# Side-chain substitutions in a nanobody against a lipocalin-like protein

The target is a lipocalin-like domain-containing protein from Flavobacteriaceae.

Target sequence: MKKLLYVLVIISLWTASNCSKIPENNDPIIGIWSKEEQNEKNSKLRQEWIFNDAYLGRHHQYQDNQKIVQTDFKWSQEEGVYTLTYPGTEMLNDKVRMQTAIDIEMLEDLQGNLFALRDSLWLCCD

Starting nanobody, numbered sequentially rather than by an antibody scheme: EVQLQASGGGFVQPGGSLRLSCAASGSIDIFQILGWFRQAPGKEREFVSAIVEVFYGKSYYADSVKGRFTISRDNSKNTVYLQMNSLRAEDTATYYCAPVHKAVFPGDYDYWGQGTQVTVSS

Folding the sequences together gives this model.
């Protein structure tokens, strides 16, 4: 009786001390998403969003392949809608949904406009 | 909203070539993926090829057309082309162009337009 009780207590202490890991975030939005536009001066503006597993990300803007903006963002997801916020900047929040069709992974805004495409580096290596 | 018009279909013998055109009207600033789809009589519409409007060299192909068809864009004309080589009887269909994110989900048929007929026959 006493030895079994000590074993149960020891097991409980070991499991409690090993439960310090943060739950794994496997959200499908994690990764790199890109958008490219041509402005009125025929220069190319490219944007990318790099989502990490800590509900944070990095946003880049390139003009003619030169990085002109680098900032951080926070993201969250509720009922399939992702909200991106850009603390410390004047950038407006973005709200997007994921869609996948014909092996193309896309983000759309809530008005149904294409927001960004997943970087296809993984697809091109096959 | 972008208005899309497909053209360039016709009759061709097996092994021949055609080039289809998809002309967009409206704003060319819109980030989108333009795609070619086809439908033969009695079959469901199927994906053929797509190109990202602003990502040069980012192109997608159905397995049935890889190596025979080439999608391209002329930025100055806001026009997407489908070069179809080594044509086969199985390529006979009405070809349509549409934005991919609006074209592949059920119930949104207003984007398809008239299409252009391609007939491959000896």
């Amino acid at each position: 009786m006493k030895k079994l009780l000590y074993v149960l207590v020891i097991i409980s202490l070991w499991t409690a001390s090993n439960c310090s890991k943060i739950p794994e975030n496997n959200d499908p939005i994690i990764g790199i998403w890109s958008k490219e536009e041509q402005n009125e001066k025929n220069s190319k503006l490219r944007q990318e969003w790099i989502f990490n597993d800590a509900y944070l990300g990095r946003h880049h803007q390139y003009q003619d392949n030169q990085k002109i903006v680098q900032t951080d963002f926070k993201w969250s997801q509720e009922e399939g809608v992702y909200t991106l916020t850009y603390p410390g900047t004047e950038m407006l929040n973005d709200k997007v949904r994921m869609q996948t069709a014909i092996d193309i992974e896309m983000l759309e805004d809530l008005q149904g406009n294409l927001f960004a495409l997943r970087d296809s580096l993984w697809l091109c290596c096959d | 909203e972008v208005q899309l018009q497909a053209s360039g279909g016709g009759f061709v013998q097996p092994g021949g070539s055609l080039r289809l055109s998809c002309a967009a009207s409206g704003s060319i600033d819109i980030f989108q993926i333009l795609g070619w789809f086809r439908q033969a009589p009695g079959k469901e519409r199927e994906f053929v090829s797509a190109i990202v409007e602003v990502f040069y060299g980012k192109s997608y192909y159905a397995d049935s057309v890889k190596g025979r068809f080439t999608i391209s864009r002329d930025n100055s004309k806001n026009t997407v082309y489908l070069q179809m080589n080594s044509l086969r009887a199985e390529d006979t269909a009405t070809y349509y162009c549409a934005p991919v994110h609006k074209a592949v989900f059920p119930g949104d048929y207003d984007y398809w337009g008239q299409g252009t007929q391609v007939t491959v026959s000896s």

All structures and binding outcomes here are computational predictions, and none comes from an experiment.

## Mutant 1: I33V + E53P + F55Y

The model suggests that I33V + E53P + F55Y raises affinity above that of the starting design, our first baseline. In CDR1, the smaller V33 keeps target L117 but loses target I104, M106 and L114. In CDR2, E53 has no steady contact, whereas P53 rests against target L117. Y55 retains only target E36, giving up K35, L117 and a backbone hydrogen bond. The binder's unchanged Y56 now meets target L117 and hydrogen-bonds to the backbone of target S34.

Proline may shape the loop favorably, and removing a carboxylate near an acidic surface may help, but neither effect is isolated. All three substitutions enter the baseline.

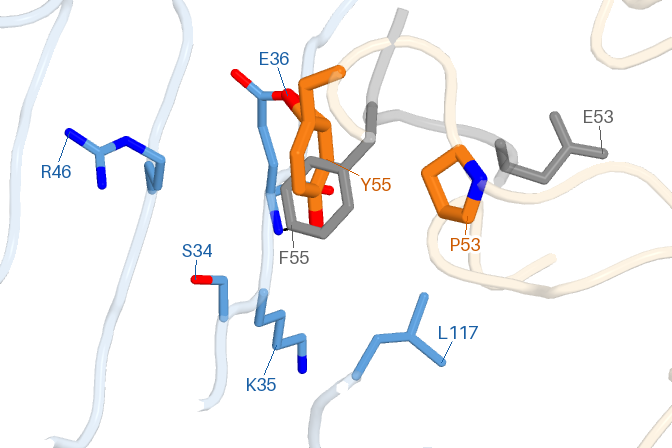
F55Y and E53P near target S34, E36 and L117, with old side chains gray, new ones orange and target residues blue. Dashes in these pictures mark polar contacts in a single prediction; the text counts only contacts that most of the models share.

## Mutant 2: F31Y

In our computational screen, F31Y is predicted to weaken binding sharply. F31, in CDR1, lies against target K35, L114, A116 and L117, while Y31 finds no steady partner. The pose shifts, and binder Y56 and H101 also lose contacts. Burying a hydroxyl is costly without a hydrogen-bond partner, which may explain why this largely nonpolar site disfavors tyrosine. The baseline keeps F31.

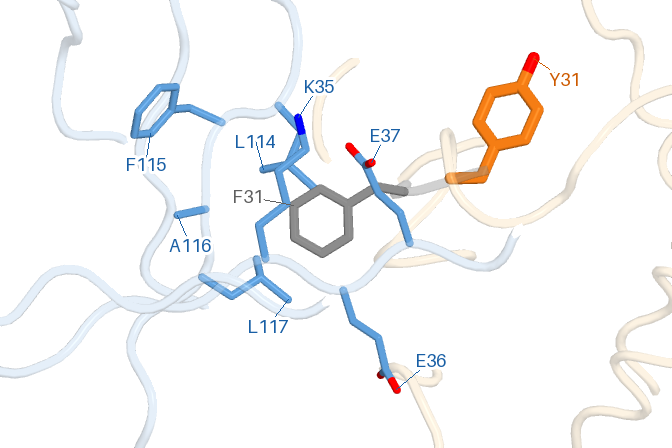
F31Y beside target K35, L114, A116 and L117.

## Mutant 3: K58R + H101N + V104L

Computationally, the binder carrying K58R + H101N + V104L compares favorably with the baseline. In CDR3, N101 preserves the histidine's contacts with target M106, E108 and the G112 backbone, and adds a hydrogen bond to E108. L104 only grazes target A101 and I102, where valine sat against A101. In CDR2, R58 brushes target S120, where lysine had no steady contact.

An amide donating to a carboxylate is a plausible source of the gain, although its share cannot be separated. All three substitutions are carried forward.

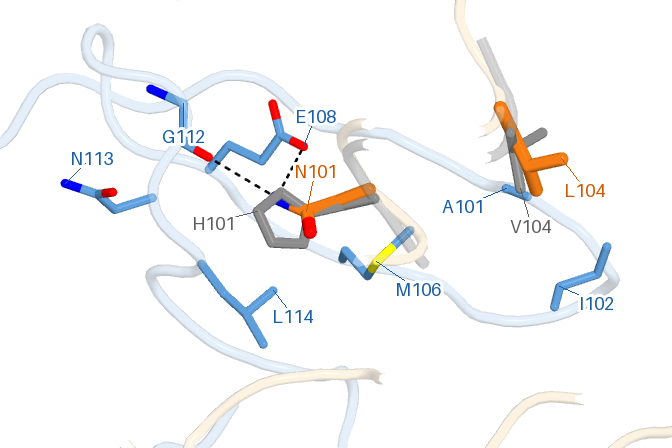
H101N and V104L with target A101, I102, M106, E108 and G112.

## Mutant 4: F31Y

Judged against the new baseline, the F31Y variant's predicted hold on the target is looser. Y31 again loses all of the phenylalanine's contacts. Binder Q32 picks up target E36 and L114, and Y55 hydrogen-bonds to target D119, but binder I30, P53 and N101 each lose a contact. A penalty in two backgrounds strengthens the case against the hydroxyl, and F31 stays.

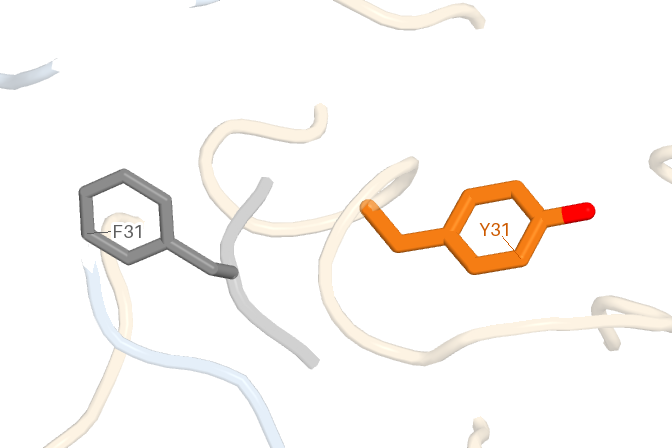
F31Y, with the old binder laid onto the new pose and no target residue near enough to draw.

## Mutant 5: D29S + F31Y + Y56S

The D29S + F31Y + Y56S variant is expected to bind much less strongly. CDR1 position 29 has no steady contact either way. In a shifted pose, Y31 leaves the phenylalanine's site and hydrogen-bonds to target Q38. S56 merely skims target S120, giving up the tyrosine's hydrogen bonds to target S34 and its contact with L117. Two aromatic anchors thus go together, and the baseline is retained.

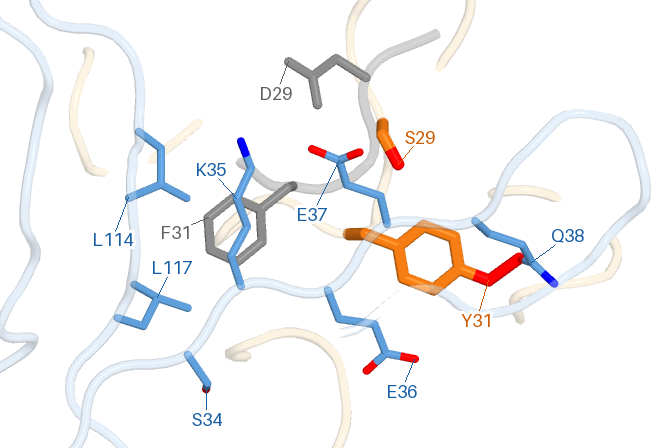
F31Y and D29S near target K35, Q38, L114 and L117.

## Mutant 6: P53I + Y55L + Y56R

The model suggests that P53I + Y55L + Y56R leaves affinity far lower than before. I53 loses the proline's contact with target L117. L55 trades target R46 for S34 and L117, and gains a backbone hydrogen bond to target E36. R56 abandons target S34 and L117 for a salt bridge with D119 and a hydrogen bond to S120.

The pose shifts, however, and binder F31 loses target K35 and L114. New polar contacts apparently cannot repay the disturbed packing, and none of these substitutions is kept.

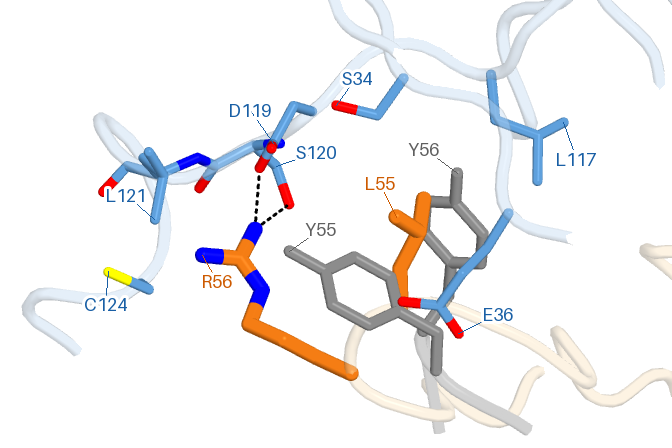
Y55L and Y56R among target S34, E36, L117, D119 and S120.

## Mutant 7: F31I + V33Q + P53H

F31I + V33Q + P53H is predicted to weaken binding greatly. The mutant cannot be placed reliably, so its contacts are unknown. All three original residues touch target L117, and V33 also meets target I104. Removing the phenyl ring while adding two polar side chains probably suits this hydrophobic patch poorly. The baseline stands.

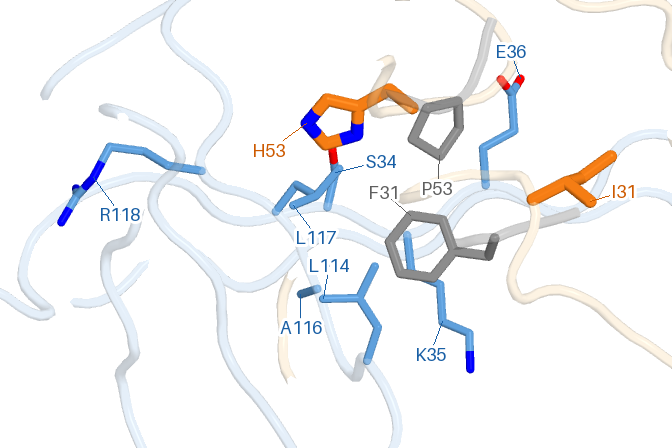
F31I and P53H laid onto the earlier design's pose, near target K35, L114 and L117.

## Mutant 8: V54G

Computationally, the binder carrying V54G compares unfavorably with the baseline. V54 has no steady contact, and G54 only brushes target E36. Yet binder Y55 loses target E36 and R46, and Y56 loses its hydrogen bond to the target S34 backbone. Glycine's flexibility may loosen CDR2, suggesting that a residue can matter by positioning its neighbors. V54 is retained.

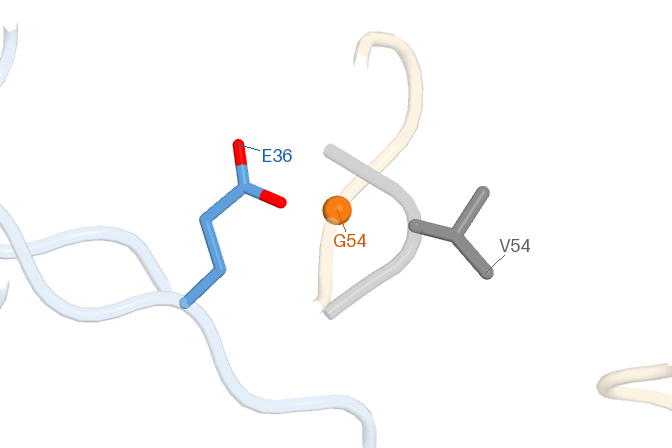
V54G beside target E36.

## Mutant 9: R58N + K102Q + F105M

The predicted hold of the R58N + K102Q + F105M variant is neither clearly firmer nor looser. R58 loses its slight contact with target S120, K102 its slight contacts with target G112 and N113, and F105 its packing against target Q99. Binder Y55 gains a hydrogen bond to target R46. The lost contacts appear peripheral, though opposing effects could cancel. The baseline is unchanged.

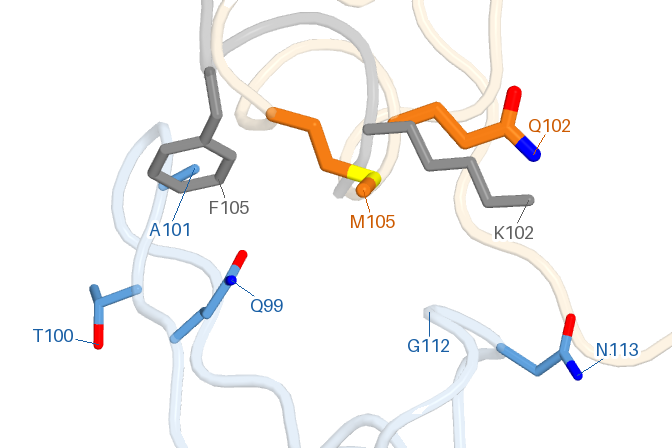
F105M and K102Q near target Q99, G112 and N113.

## Mutant 10: F105N

The F105N variant is expected to bind about as strongly as the baseline. This CDR3 position exchanges contact with target Q99 for a hydrogen bond to target E108. Either the two are of similar value or neither matters much. With no predicted gain, F105 stays.

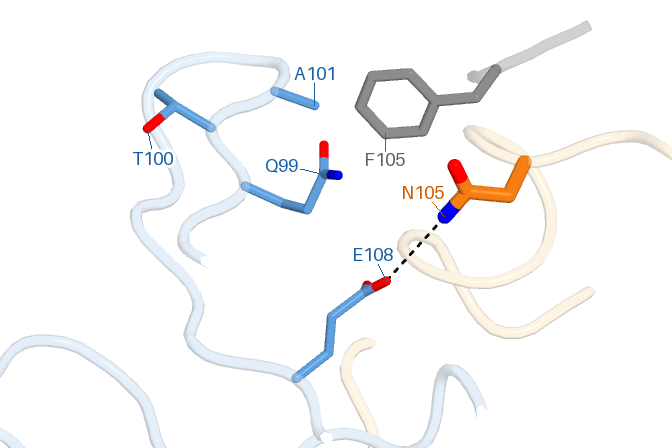
F105N with target Q99 and E108.

## Mutant 11: F31E + Y56M + K102R

The model suggests that F31E + Y56M + K102R lowers affinity drastically, and it yields no dependable complex. Glutamate brings charge to the position that faces target L114, A116 and L117, while methionine cannot reproduce the tyrosine hydroxyl's hydrogen bonding near target S34. These seem likelier causes than the conservative K102R, but the mutant cannot distinguish them. It is set aside.

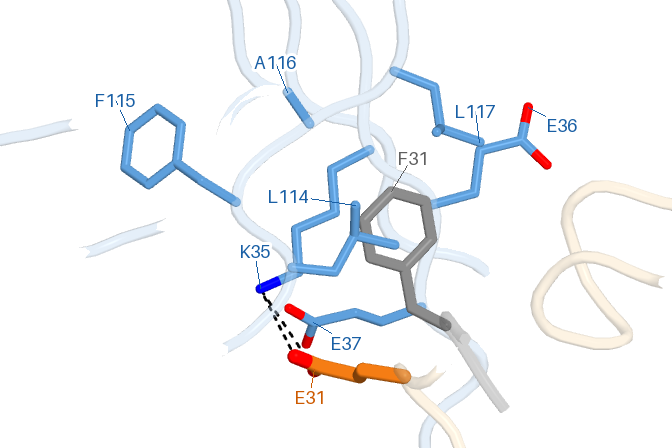
F31E near target K35, E36, L114 and L117.

## Mutant 12: V33Y + A50P + Y55I

In the screen, V33Y + A50P + Y55I is predicted to weaken binding severely, leaving the binder's placement uncertain. Tyrosine may crowd the space V33 occupies against target I104 and L117. Proline may distort the backbone where A50 skims target I102 and I104, and I55 removes the ring that meets target E36 and R46. These remain conjectures, and the baseline holds.

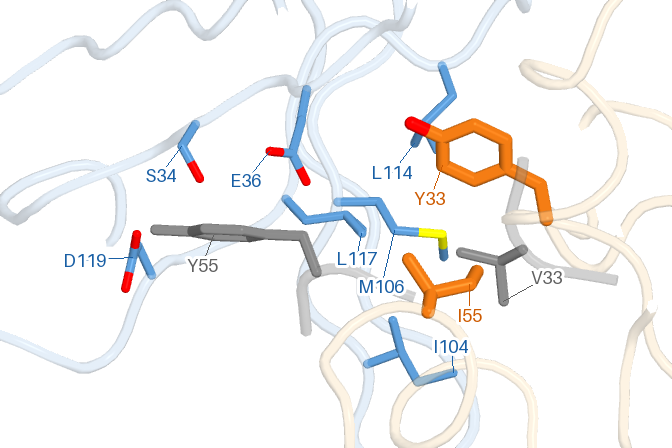
Y55I and V33Y laid onto the earlier design's pose, near target E36, I104 and L117.

## Mutant 13: F31S + Y55L + L104M

Computationally, the binder carrying F31S + Y55L + L104M compares very unfavorably with the baseline. S31 only grazes target E36, vacating the phenylalanine's site. L55 keeps target R46 and makes a backbone hydrogen bond to E36, while M104 settles more closely against target A101 and I102. Losing F31 is the likeliest cause, given the earlier single substitutions. Nothing is carried forward.

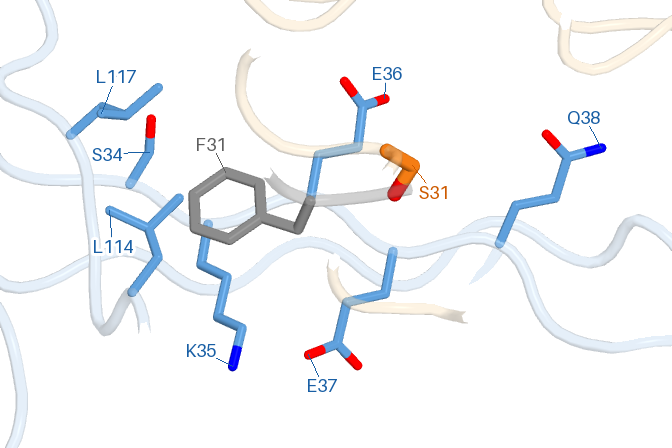
F31S near target K35, E36, L114 and L117.

## Mutant 14: K102Y

The K102Y variant's predicted hold is looser than the baseline's. Y102 loses the lysine's light contacts with target G112 and N113. Binder Y60 loses target D103, and binder L104 replaces F105 against target Q99. Because the mutant containing K102Q fares about as well as the baseline, the bulky ring may matter more than the lost charge. K102 stays.

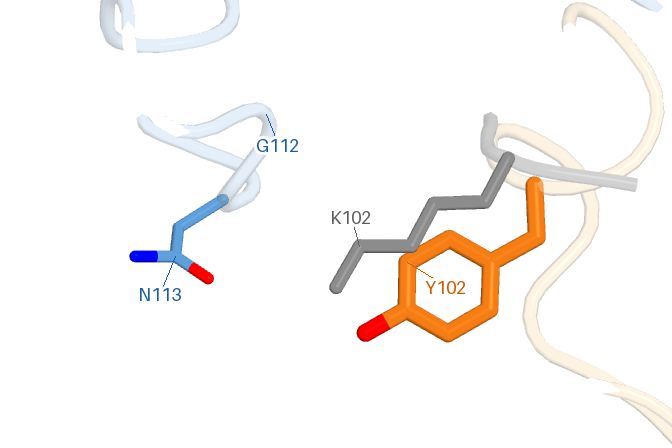
K102Y beside target G112 and N113.

## Mutant 15: V52T

The V52T variant is predicted to bind more strongly. In CDR2, threonine keeps valine's branched shape but loses its contact with target I104, while binder Y55 gains a hydrogen bond to target D119. A subtle loop adjustment is possible, but the contacts do not fully explain the gain. T52 joins the baseline.

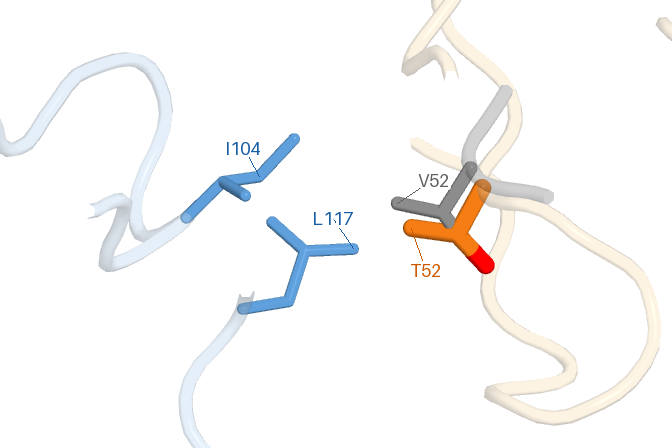
V52T near target I104 and L117.

## Mutant 16: Y56Q + V100F + L104F

The model suggests that Y56Q + V100F + L104F leaves affinity about where it was. Q56 keeps target L117 and a hydrogen bond to S34, but loses the bond to that serine's backbone. In CDR3, F100 extends the valine's contact with target I102 to A101, I104 and M106, while F104 trades target Q99 for I102. Binder residues 53 to 55 gain contacts with target E36, and V33 loses target I104. Gains and losses may balance, and the baseline is retained.

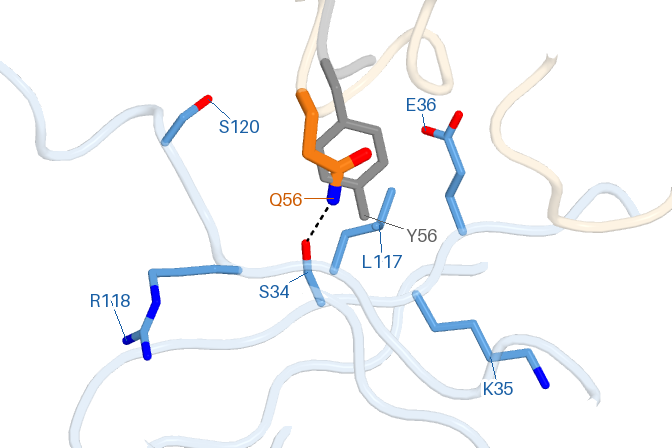
Y56Q near target S34, E36 and L117.

## The final design

The best design is mutant 15, which carries I33V + V52T + E53P + F55Y + K58R + H101N + V104L. It is predicted to bind far better than the starting nanobody, with moderate confidence in the modelled interface.

Final sequence: EVQLQASGGGFVQPGGSLRLSCAASGSIDIFQVLGWFRQAPGKEREFVSAITPVYYGRSYYADSVKGRFTISRDNSKNTVYLQMNSLRAEDTATYYCAPVNKALFPGDYDYWGQGTQVTVSS

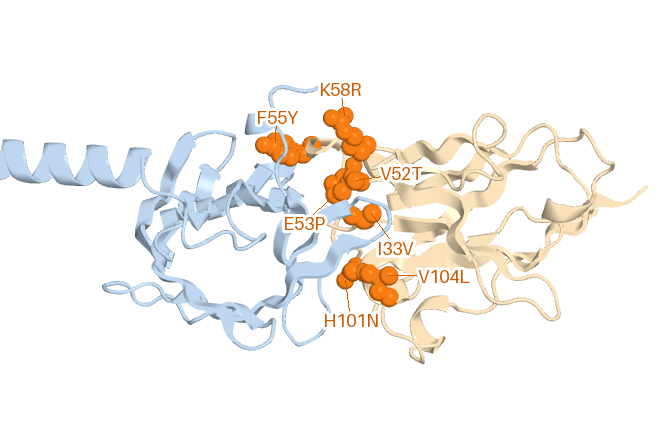
The final complex, with the target pale blue, the binder pale orange and side chains that differ from the start as orange spheres.

## What the predictions favor

The predictions favor hydrophobic coverage around target L117. Binder F31 is the clearest anchor, meeting target K35 and L114 through L117. Every mutant replacing it is predicted to fare worse, although only tyrosine is tried alone. Compact, nonpolar V33 and P53 complete the patch.

In CDR2, the favored design has T52, V54 to support the loop, and Y55 against target E36, R46, D119 and L121. Position 56 appears to need a side chain that both reaches target L117 and hydrogen-bonds to S34, as tyrosine does and glutamine does in one combination.

In CDR3, the amide of N101 suits target E108 and the G112 backbone. Nonpolar residues at binder positions 100 and 104 cover target I102 and A101, with framework F47 and Y60 against target I102 to I104. Binder positions 58 and 105 appear tolerant.

The predictions argue against replacing F31, placing glycine at 54 or tyrosine at 102, and trading the packing around target L117 for new polar contacts.